# Fitting a minibinder to a 2'-5' RNA ligase family protein

How can one small protein suit a surface where oily side chains sit right beside charged ones? This site, on a 2'-5' RNA ligase family protein from Paenibacillus, mixes leucine, valine and isoleucine with arginine, lysine, histidine and glutamate, spread over helices, strands and a loop. A binder has to cover the nonpolar parts without leaving polar groups buried and unpartnered.

Every structure and outcome here is computational: a prediction, not an assay, decides how each variant fares.

Target sequence: MAFAIELFFDRANSLKIVHTWSILREQGAGSYLIESGSQPHITLAVFNEVDVNKINSILNRISQEANSFSLYLSSLGTFLTDEGTVFLAPVVTEQLLSIHRMVHELTNEYDEEKWVHYLPGKWVPHCTMTTNHSKEEGIRALDIIKNQFRPIDVIVERIGLVEFRPIKKHSEFALYN

Starting binder, 63 residues of strands and loops: SDLMPKSASPGYVPNADGNLVFLRLERYEDGSYSLYVFPNNDIVIEFEFDAKGKLKKITTYKL

This is the structural model for those sequences.
């Protein structure tokens, strides 16, 4: 089991993403996100192990110091790994980089637990649309999304800690506004 | 709902034409919950219930 620090969006835009997840499931382009009960998010960091109370204390501090901000999910991508996760990619802003940096600086005692793909300098920010799929399902997802999904401006409103396999939300904190 | 959901689960029910309508149940820390109904590609309807299962609010969102 592993732990992720995640950013979450305003309700209206989160529902647009969940709706698209349901279309992907209905059209045979992957179902993990719908079936697992995931919430639309951008992952800032992933850890093999953490003290949940310590992380929640750190996230509470971040929520008092970091503002909510707009984020434009402008493009569609896929990783070139075997998993081949299909995702919406944001325009990378200083606000997004700043909160990512803050998370990693304040969690440095857990550096040995961190997954490398989320580290500063290696991170590709993304909002997952389908994962845990076949190659054919991934190609279908790209086609469906390209034809049906318009770029959206989301408001990043919350930061939280999620444990996964199975998904369990440990905390969420509203960012300063 | 303004509350942060602790969990979410899917559901599916047939409409009058026999097509499946996607549902999403979100449960909150205080025992309250919302049922989101996705009847078509244009809207989502949220039904908010208190911890005793009493309907408290209905909100429609445009997709």
């Amino acid at each position: 089991m592993a732990f992720a620090i995640e950013l979450f969006f305003d309700r209206a835009n989160s529902l647009k993403i969940v709706h698209t997840w349901s279309i992907l499931r209905e059209q045979g382009a992957g179902s993990y996100l719908i079936e697992s009960g995931s919430q639309p998010h951008i992952t800032l960091a992933v850890f093999n192990e953490v003290d949940v109370n310590k992380i929640n204390s750190i996230l509470n501090r971040i929520s008092q110091e970091a503002n909510s901000f707009s984020l434009y999910l402008s493009s569609l991508g896929t990783f070139l790994t075997d998993e081949g996760t299909v995702f919406l990619a944001p325009v990378v802003t200083e606000q997004l980089l700043s909160i990512h940096r803050m998370v990693h600086e304040l969690t440095n005692e857990y550096d040995e637990e961190k997954w490398v793909h989320y580290l500063p300098g290696k991170w590709v920010p993304h909002c997952t649309m389908t994962t845990n799929h076949s190659k054919e399902e991934g190609i279908r997802a790209l086609d469906i999304i390209k034809n049906q999904f318009r770029p959206i401006d989301v408001i990043v409103e919350r930061i939280g800690l999620v444990e996964f396999r199975p998904i369990k939300k440990h905390s969420e904190f509203a960012l300063y506004n | 709902s303004d509350l942060m959901p602790k969990s979410a689960s899917p559901g599916y029910v047939p409409n009058a034409d026999g097509n499946l309508v996607f549902l999403r149940l979100e449960r909150y820390e205080d025992g309250s919950y919302s049922l989101y109904v996705f009847p078509n590609n244009d809207i989502v309807i949220e039904f908010e219930f208190d911890a005793k299962g009493k309907l408290k609010k209905i909100t429609t969102y445009k997709l």

Each variant makes one edit to the working design, the best binder so far, and is compared with it.

## The sheet and its contacts with the target's helices

The binder's R24, on the second strand, rests against the target's V18 and hydrogen-bonds to the backbone of its S38. What does R24Y do to predicted binding? It impairs it, so arginine stays. Tyrosine keeps both contacts and adds the target's I34, so the local contacts do not explain the decline. Farther away, the binder's M4 shifts and its P5 loses a backbone hydrogen bond to the target's K169.

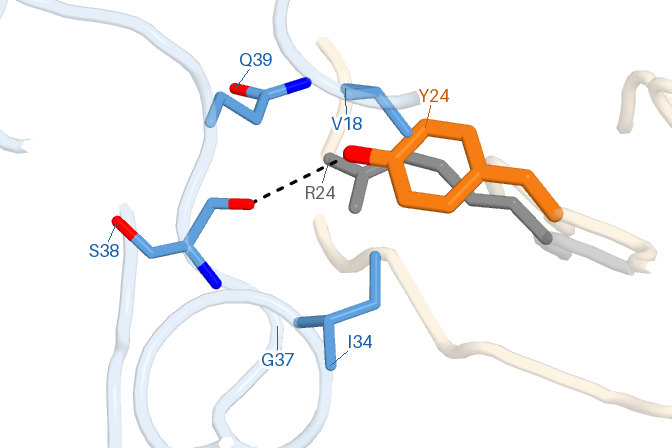
R24Y beside the target's V18, I34 and S38, with the old side chain gray, the new one orange and target residues blue. Only one of the repeated predictions is pictured each time, with dashes for its possible hydrogen bonds; the text goes by what most predictions agree on, which may be fewer bonds.

On the fifth strand, the binder's Y61 lies across the target's R11, A12 and L15. Does Y61A cost us any predicted binding? Yes, a great deal, and the edit is dropped. Alanine makes no lasting contact, while the binder's Y36 lets go of the target's R11 and its V44 leaves the target's L15. The broad ring probably both covers this helix and steadies its neighbors.

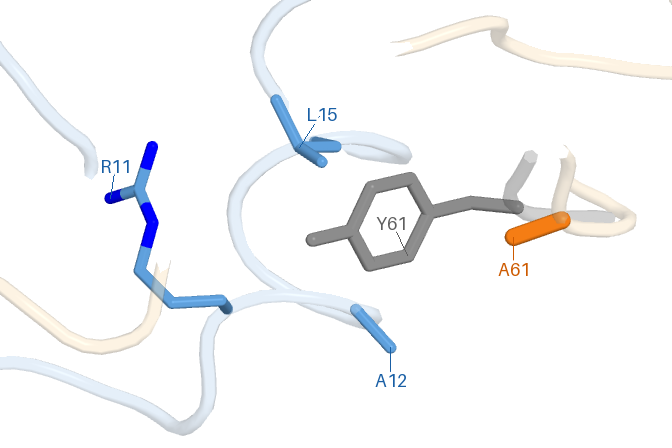
Y61A with the target's R11, A12 and L15.

The binder's P10, on the first strand, sits against the target's I34 and E35. Is predicted binding lost with P10L? Yes, it falls sharply, and proline stays. Leucine keeps the target's I34 and reaches R25 but gives up E35, and the binder's Y61 slips off the target's A12. A branched side chain may be the wrong shape for this patch, however hydrophobic it is.

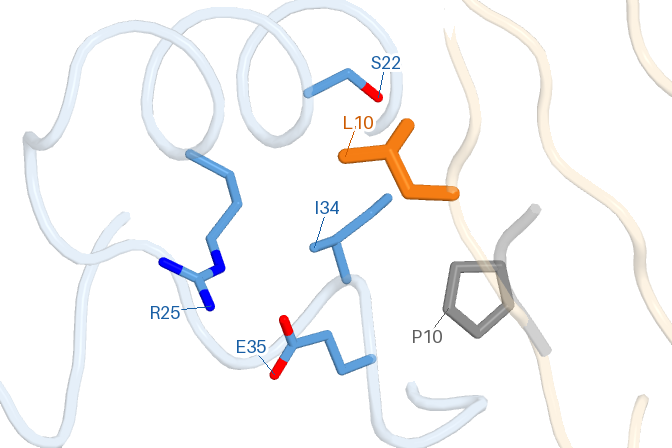
P10L with the target's S22, R25, I34 and E35.

At the binder's C-terminus, L63 leans on the target's K16 and H19. How does L63T affect modelled binding? It impairs it severely, so leucine is retained. Threonine touches only K16. The binder's N41 also loses the target's H19, and its Y36 no longer lies against the target's R11. The shorter, more polar side chain seems unable to keep this end of the binder seated over the histidine.

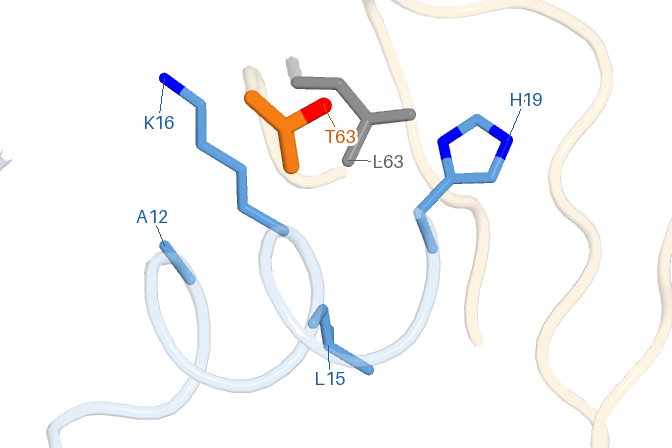
L63T with the target's L15, K16 and H19.

The binder's E26, on the second strand, forms a salt bridge with the target's R11. Does E26R cost anything in expected binding? Yes, the loss is large, and glutamate stays. The variant cannot be placed on the target with confidence, so there are no new contacts to interpret. Repulsion is the likely cause, since an attractive pair of charges becomes two positive ones.

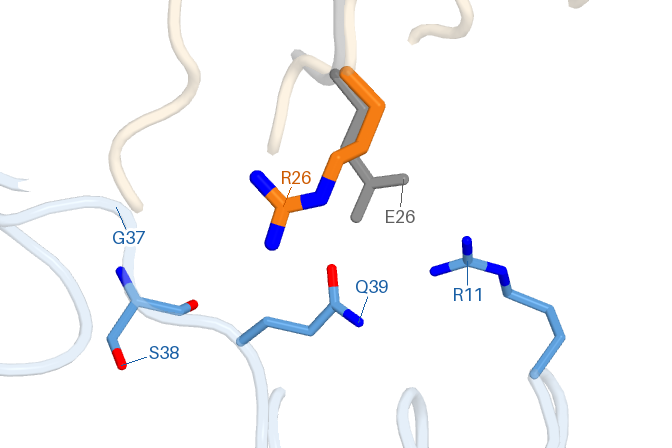
E26R laid onto the earlier design's pose, with the target's R11, S38 and Q39.

Back on the first strand, the binder's P10 still touches the target's I34 and E35. Is predicted binding lost with P10F? No, it is gained, and this variant becomes the working design. Phenylalanine holds both partners and adds the target's R25, although the binder's Y12 stops packing against that arginine and its F22 leaves the target's V18. A flat ring apparently spans all three residues where leucine manages only two, and aromatic faces generally pair well with arginine.

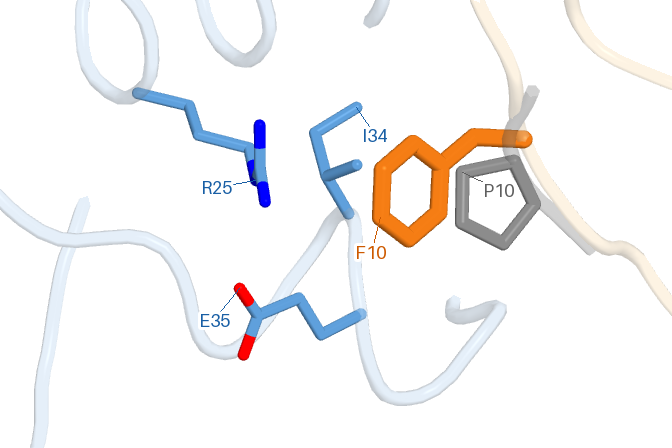
P10F with the target's R25, I34 and E35.

## The N-terminal loop

The binder's D2 makes a backbone hydrogen bond to the target's R158. What does D2N do to computed binding? It has no clear effect, and the working design keeps aspartate. Asparagine only grazes the target's R11 and R158. Neither the negative charge nor that hydrogen bond seems to contribute much so near the end of the chain.

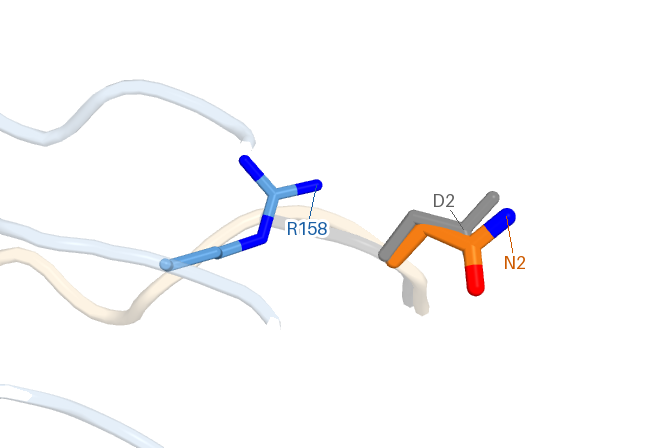
D2N with the target's R158.

In the working design, the binder's P5 rests on the target's Q39. Does P5V cost us predicted binding? No, it gains binding, and valine joins F10 in the working design. It keeps the Q39 contact and makes a backbone hydrogen bond to the target's K169. The binder's M4 settles onto the target's H170 and S171, giving up contact with the target's F8 and a backbone hydrogen bond to its E172. Removing proline's ring may let the loop lie better along this strand while retaining a compact nonpolar side chain.

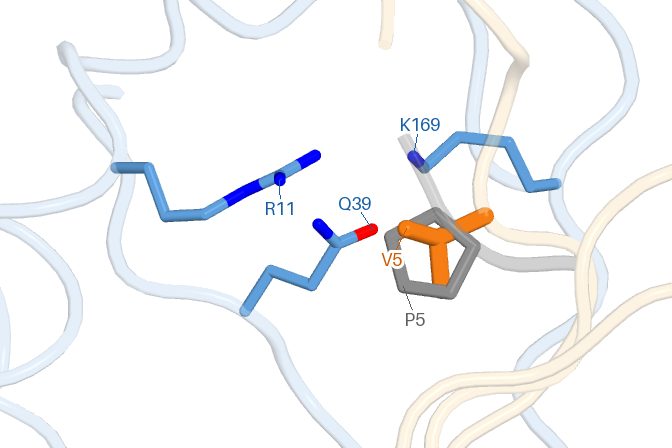
P5V with the target's R11, Q39 and K169.

## The third strand

The binder's Y36 hydrogen-bonds to the target's R11 and lies against both R11 and L15. Is modelled binding lost with Y36E? Yes, it declines steeply, so tyrosine stays. Glutamate forms a salt bridge with R11 and still touches L15. The ion pair apparently cannot make up for losing the ring and placing a charge beside a leucine.

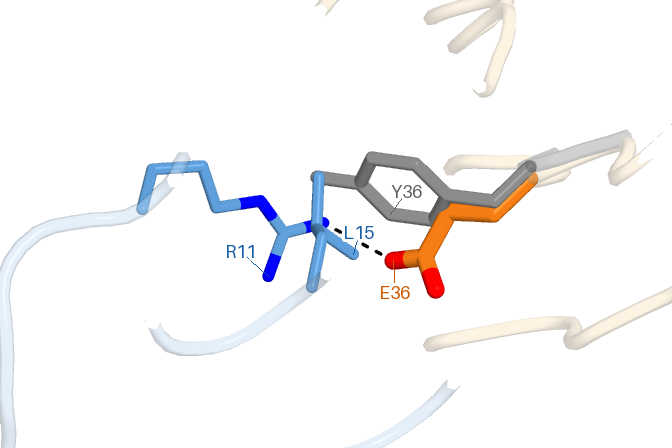
Y36E with the target's R11 and L15.

And what does Y36F, which removes only the hydroxyl from that same binder tyrosine, do to predicted binding? It leaves it about the same, and the edit is not adopted. Phenylalanine loses the hydrogen bond but still covers the target's R11 and L15. Together, the two variants suggest that the ring does most of the work here.

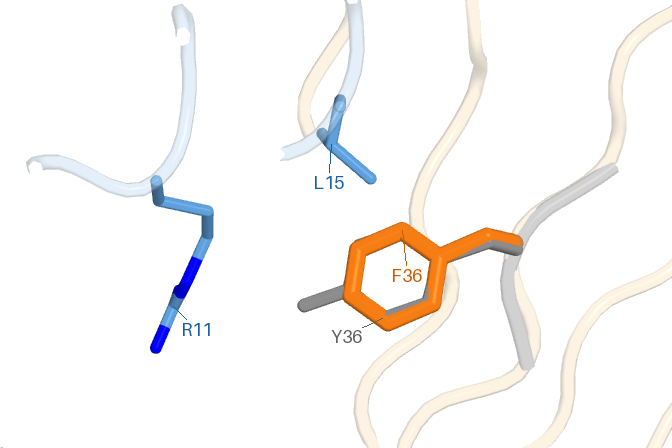
Y36F with the target's R11 and L15.

## Around the edges of the interface

In the N-terminal loop, the binder's L3 just brushes the target's E172. Does L3A cost any expected binding? No, binding holds, and the working design is unchanged. Alanine has no stable partner, but leucine probably has little to offer here anyway. The backbone hydrogen bond from the binder's V5 to the target's K169 also disappears, with no evident penalty.

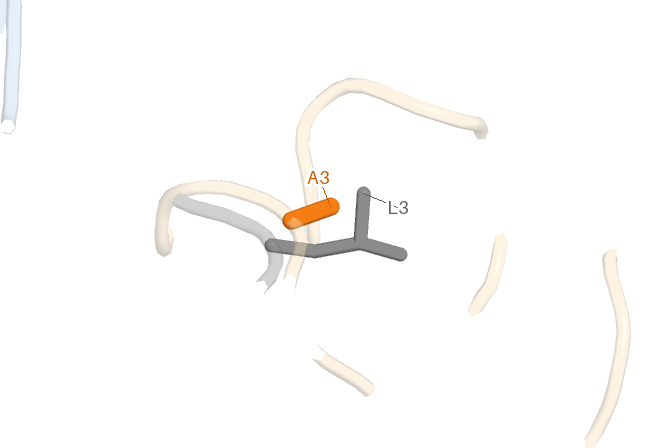
L3A, with no target residue near enough to be drawn.

The binder's V44, on the fourth strand, presses against the target's L15. Is predicted binding lost with V44A? Yes, it declines, and valine stays. Alanine hardly reaches L15, and the V5 hydrogen bond is lost again. The binder's F38 gains contact with the target's L15, its F22 with the target's V18, and its Y12 hydrogen-bonds to the target's E26. These adjustments seem not to replace valine's close nonpolar fit.

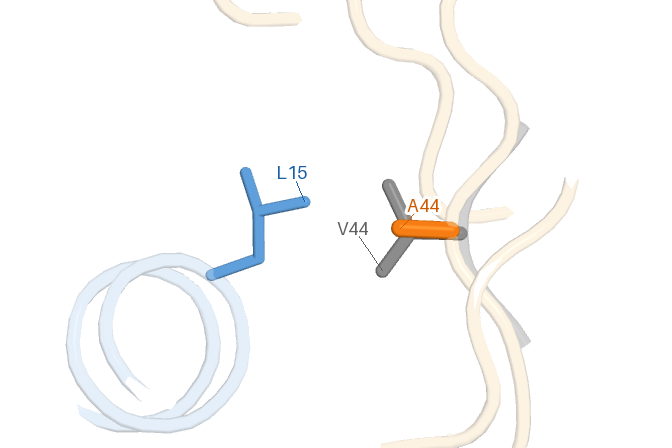
V44A with the target's L15.

The binder's K56, on the fifth strand, has no persistent contact with the target. How does K56V affect computed binding? It makes no real difference, so lysine stays. Valine finds no partner either, which probably explains the tolerance. The binder's V5 once more loses its hydrogen bond.

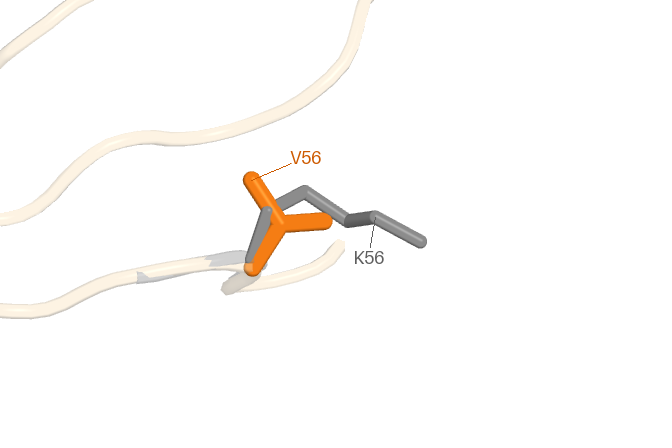
K56V, with no target residue close enough to be shown.

The binder's L23 lies between two interface residues on the second strand but does not itself engage the target. Does L23A cost us modelled binding? No, binding holds, and the edit is set aside. Alanine makes no steady contact, and the V5 hydrogen bond again drops out. Side chains alternate sides along a strand, so this one probably points away from the target.

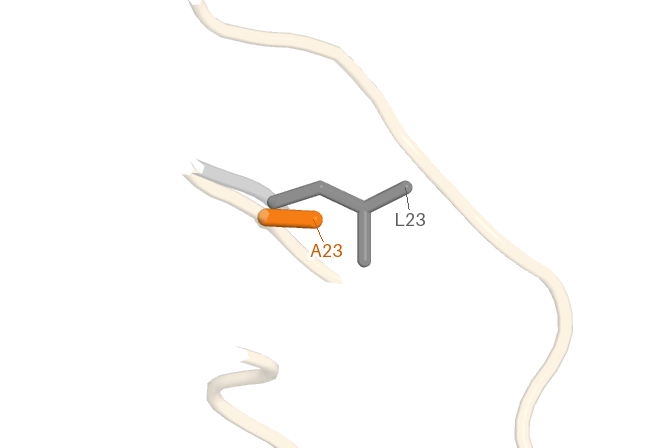
L23A, with no target residue within drawing range.

On the fourth strand, the binder's F47 likewise lacks a regular target partner. Is predicted binding lost with F47Y? No, it is preserved, and phenylalanine stays. The added hydroxyl finds nothing on the target to hold. Elsewhere, the binder's S1 gains a backbone hydrogen bond to the target's R11 and its Y12 bonds to the target's E26, apparently to little effect.

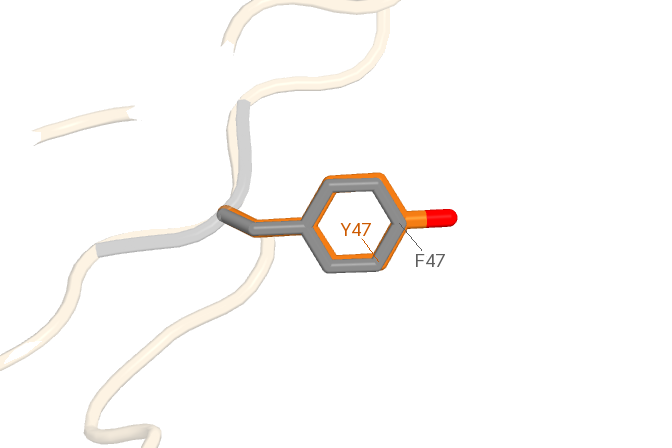
F47Y, with no target residue near enough to appear.

## Beside the target's K169, R11 and H19

The binder's V5 rests on the target's Q39 and hydrogen-bonds through its backbone to K169. What does V5E do to expected binding? It impairs it, so valine remains. Glutamate exchanges both contacts for a salt bridge with K169. Since other variants shed the hydrogen bond without penalty, the lost packing on Q39 is the likelier cause. An exposed ion pair, competing with water, may return little.

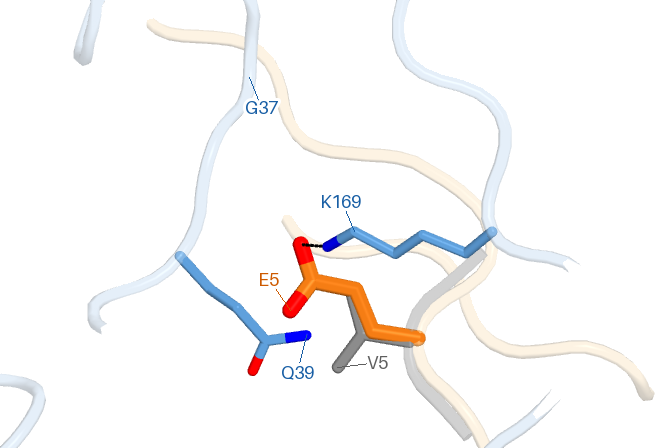
V5E with the target's G37, Q39 and K169.

In the working design, the binder's E46, on the fourth strand, forms a salt bridge with the target's R11. Does E46Y cost us predicted binding? Yes, a large amount, and glutamate stays. Tyrosine lies against the target's R11 and L15, but the binder's Y61 loses those very contacts. The binder's E48 takes up a salt bridge with R11, while its F22 and F38 gain the target's V18 and L15, respectively. The new ring probably crowds out a better-placed one.

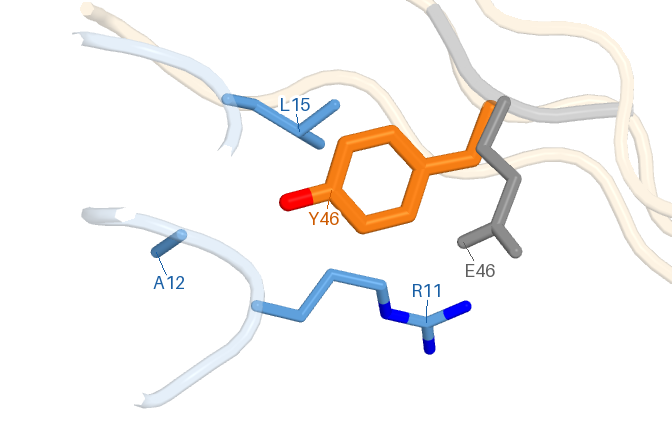
E46Y with the target's R11, A12 and L15.

The binder's N41, in a loop, both touches and hydrogen-bonds to the target's H19. Is modelled binding lost with N41M? Yes, it declines, and asparagine is kept. Methionine moves to the target's I23, the binder's L63 also leaves H19, and the V5 hydrogen bond is lost. The binder's Y12, F22 and F38 gain the same contacts as with V44A. The histidine seems better served by a short polar partner than by a long oily one.

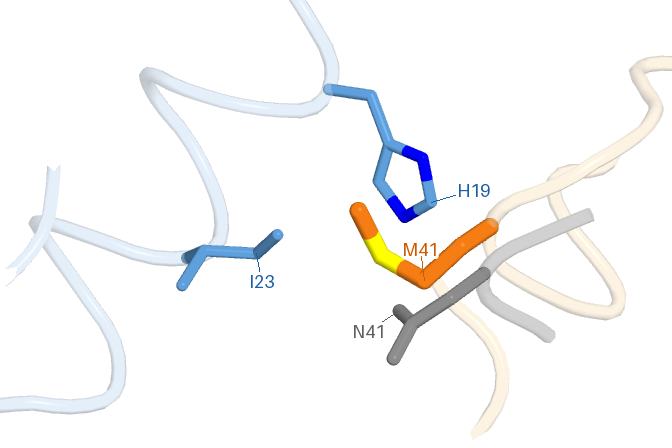
N41M with the target's H19 and I23.

## What this target wants from a binder

The best design carries P10F and P5V. It is predicted to bind far better than the starting binder, and its interface is modelled with confidence.

Final sequence: SDLMVKSASFGYVPNADGNLVFLRLERYEDGSYSLYVFPNNDIVIEFEFDAKGKLKKITTYKL

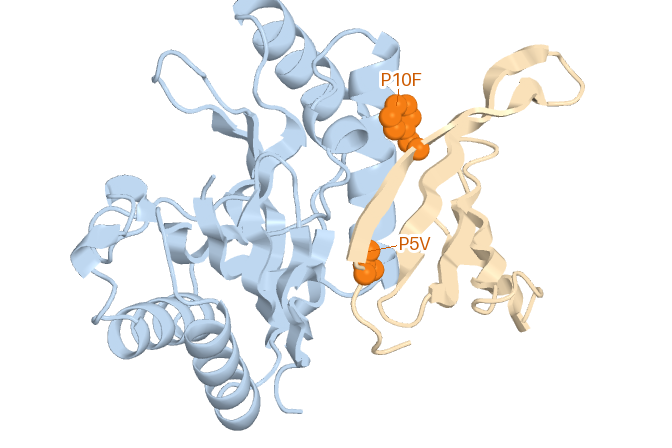
The whole final complex, with the target pale blue, the binder pale orange and the side chains that differ from the start as orange spheres.

The predictions favor a nonpolar cover for the helix bearing the target's R11, A12 and L15: tyrosine at binder position 61, an aromatic ring at 36 with its hydroxyl optional, and valine rather than alanine at 44. They also favor acidic side chains near the target's R11, at binder positions 26 and 46, although only E46 makes that salt bridge in the final model. The target's H19 is best served by the binder's N41 and L63 together.

Elsewhere, the predictions favor phenylalanine at binder position 10 across the target's R25, I34 and E35, valine at 5 against the target's Q39, and arginine over tyrosine at 24. Binder positions 2, 3, 23, 47 and 56 tolerate the edits tried, with no predicted gain.

The models argue against shrinking side chains that cover the R11 helix, putting positive charge at binder position 26, and adding a ring that competes with the binder's Y61. They also discourage trading good packing for a salt bridge, as at binder positions 5 and 36.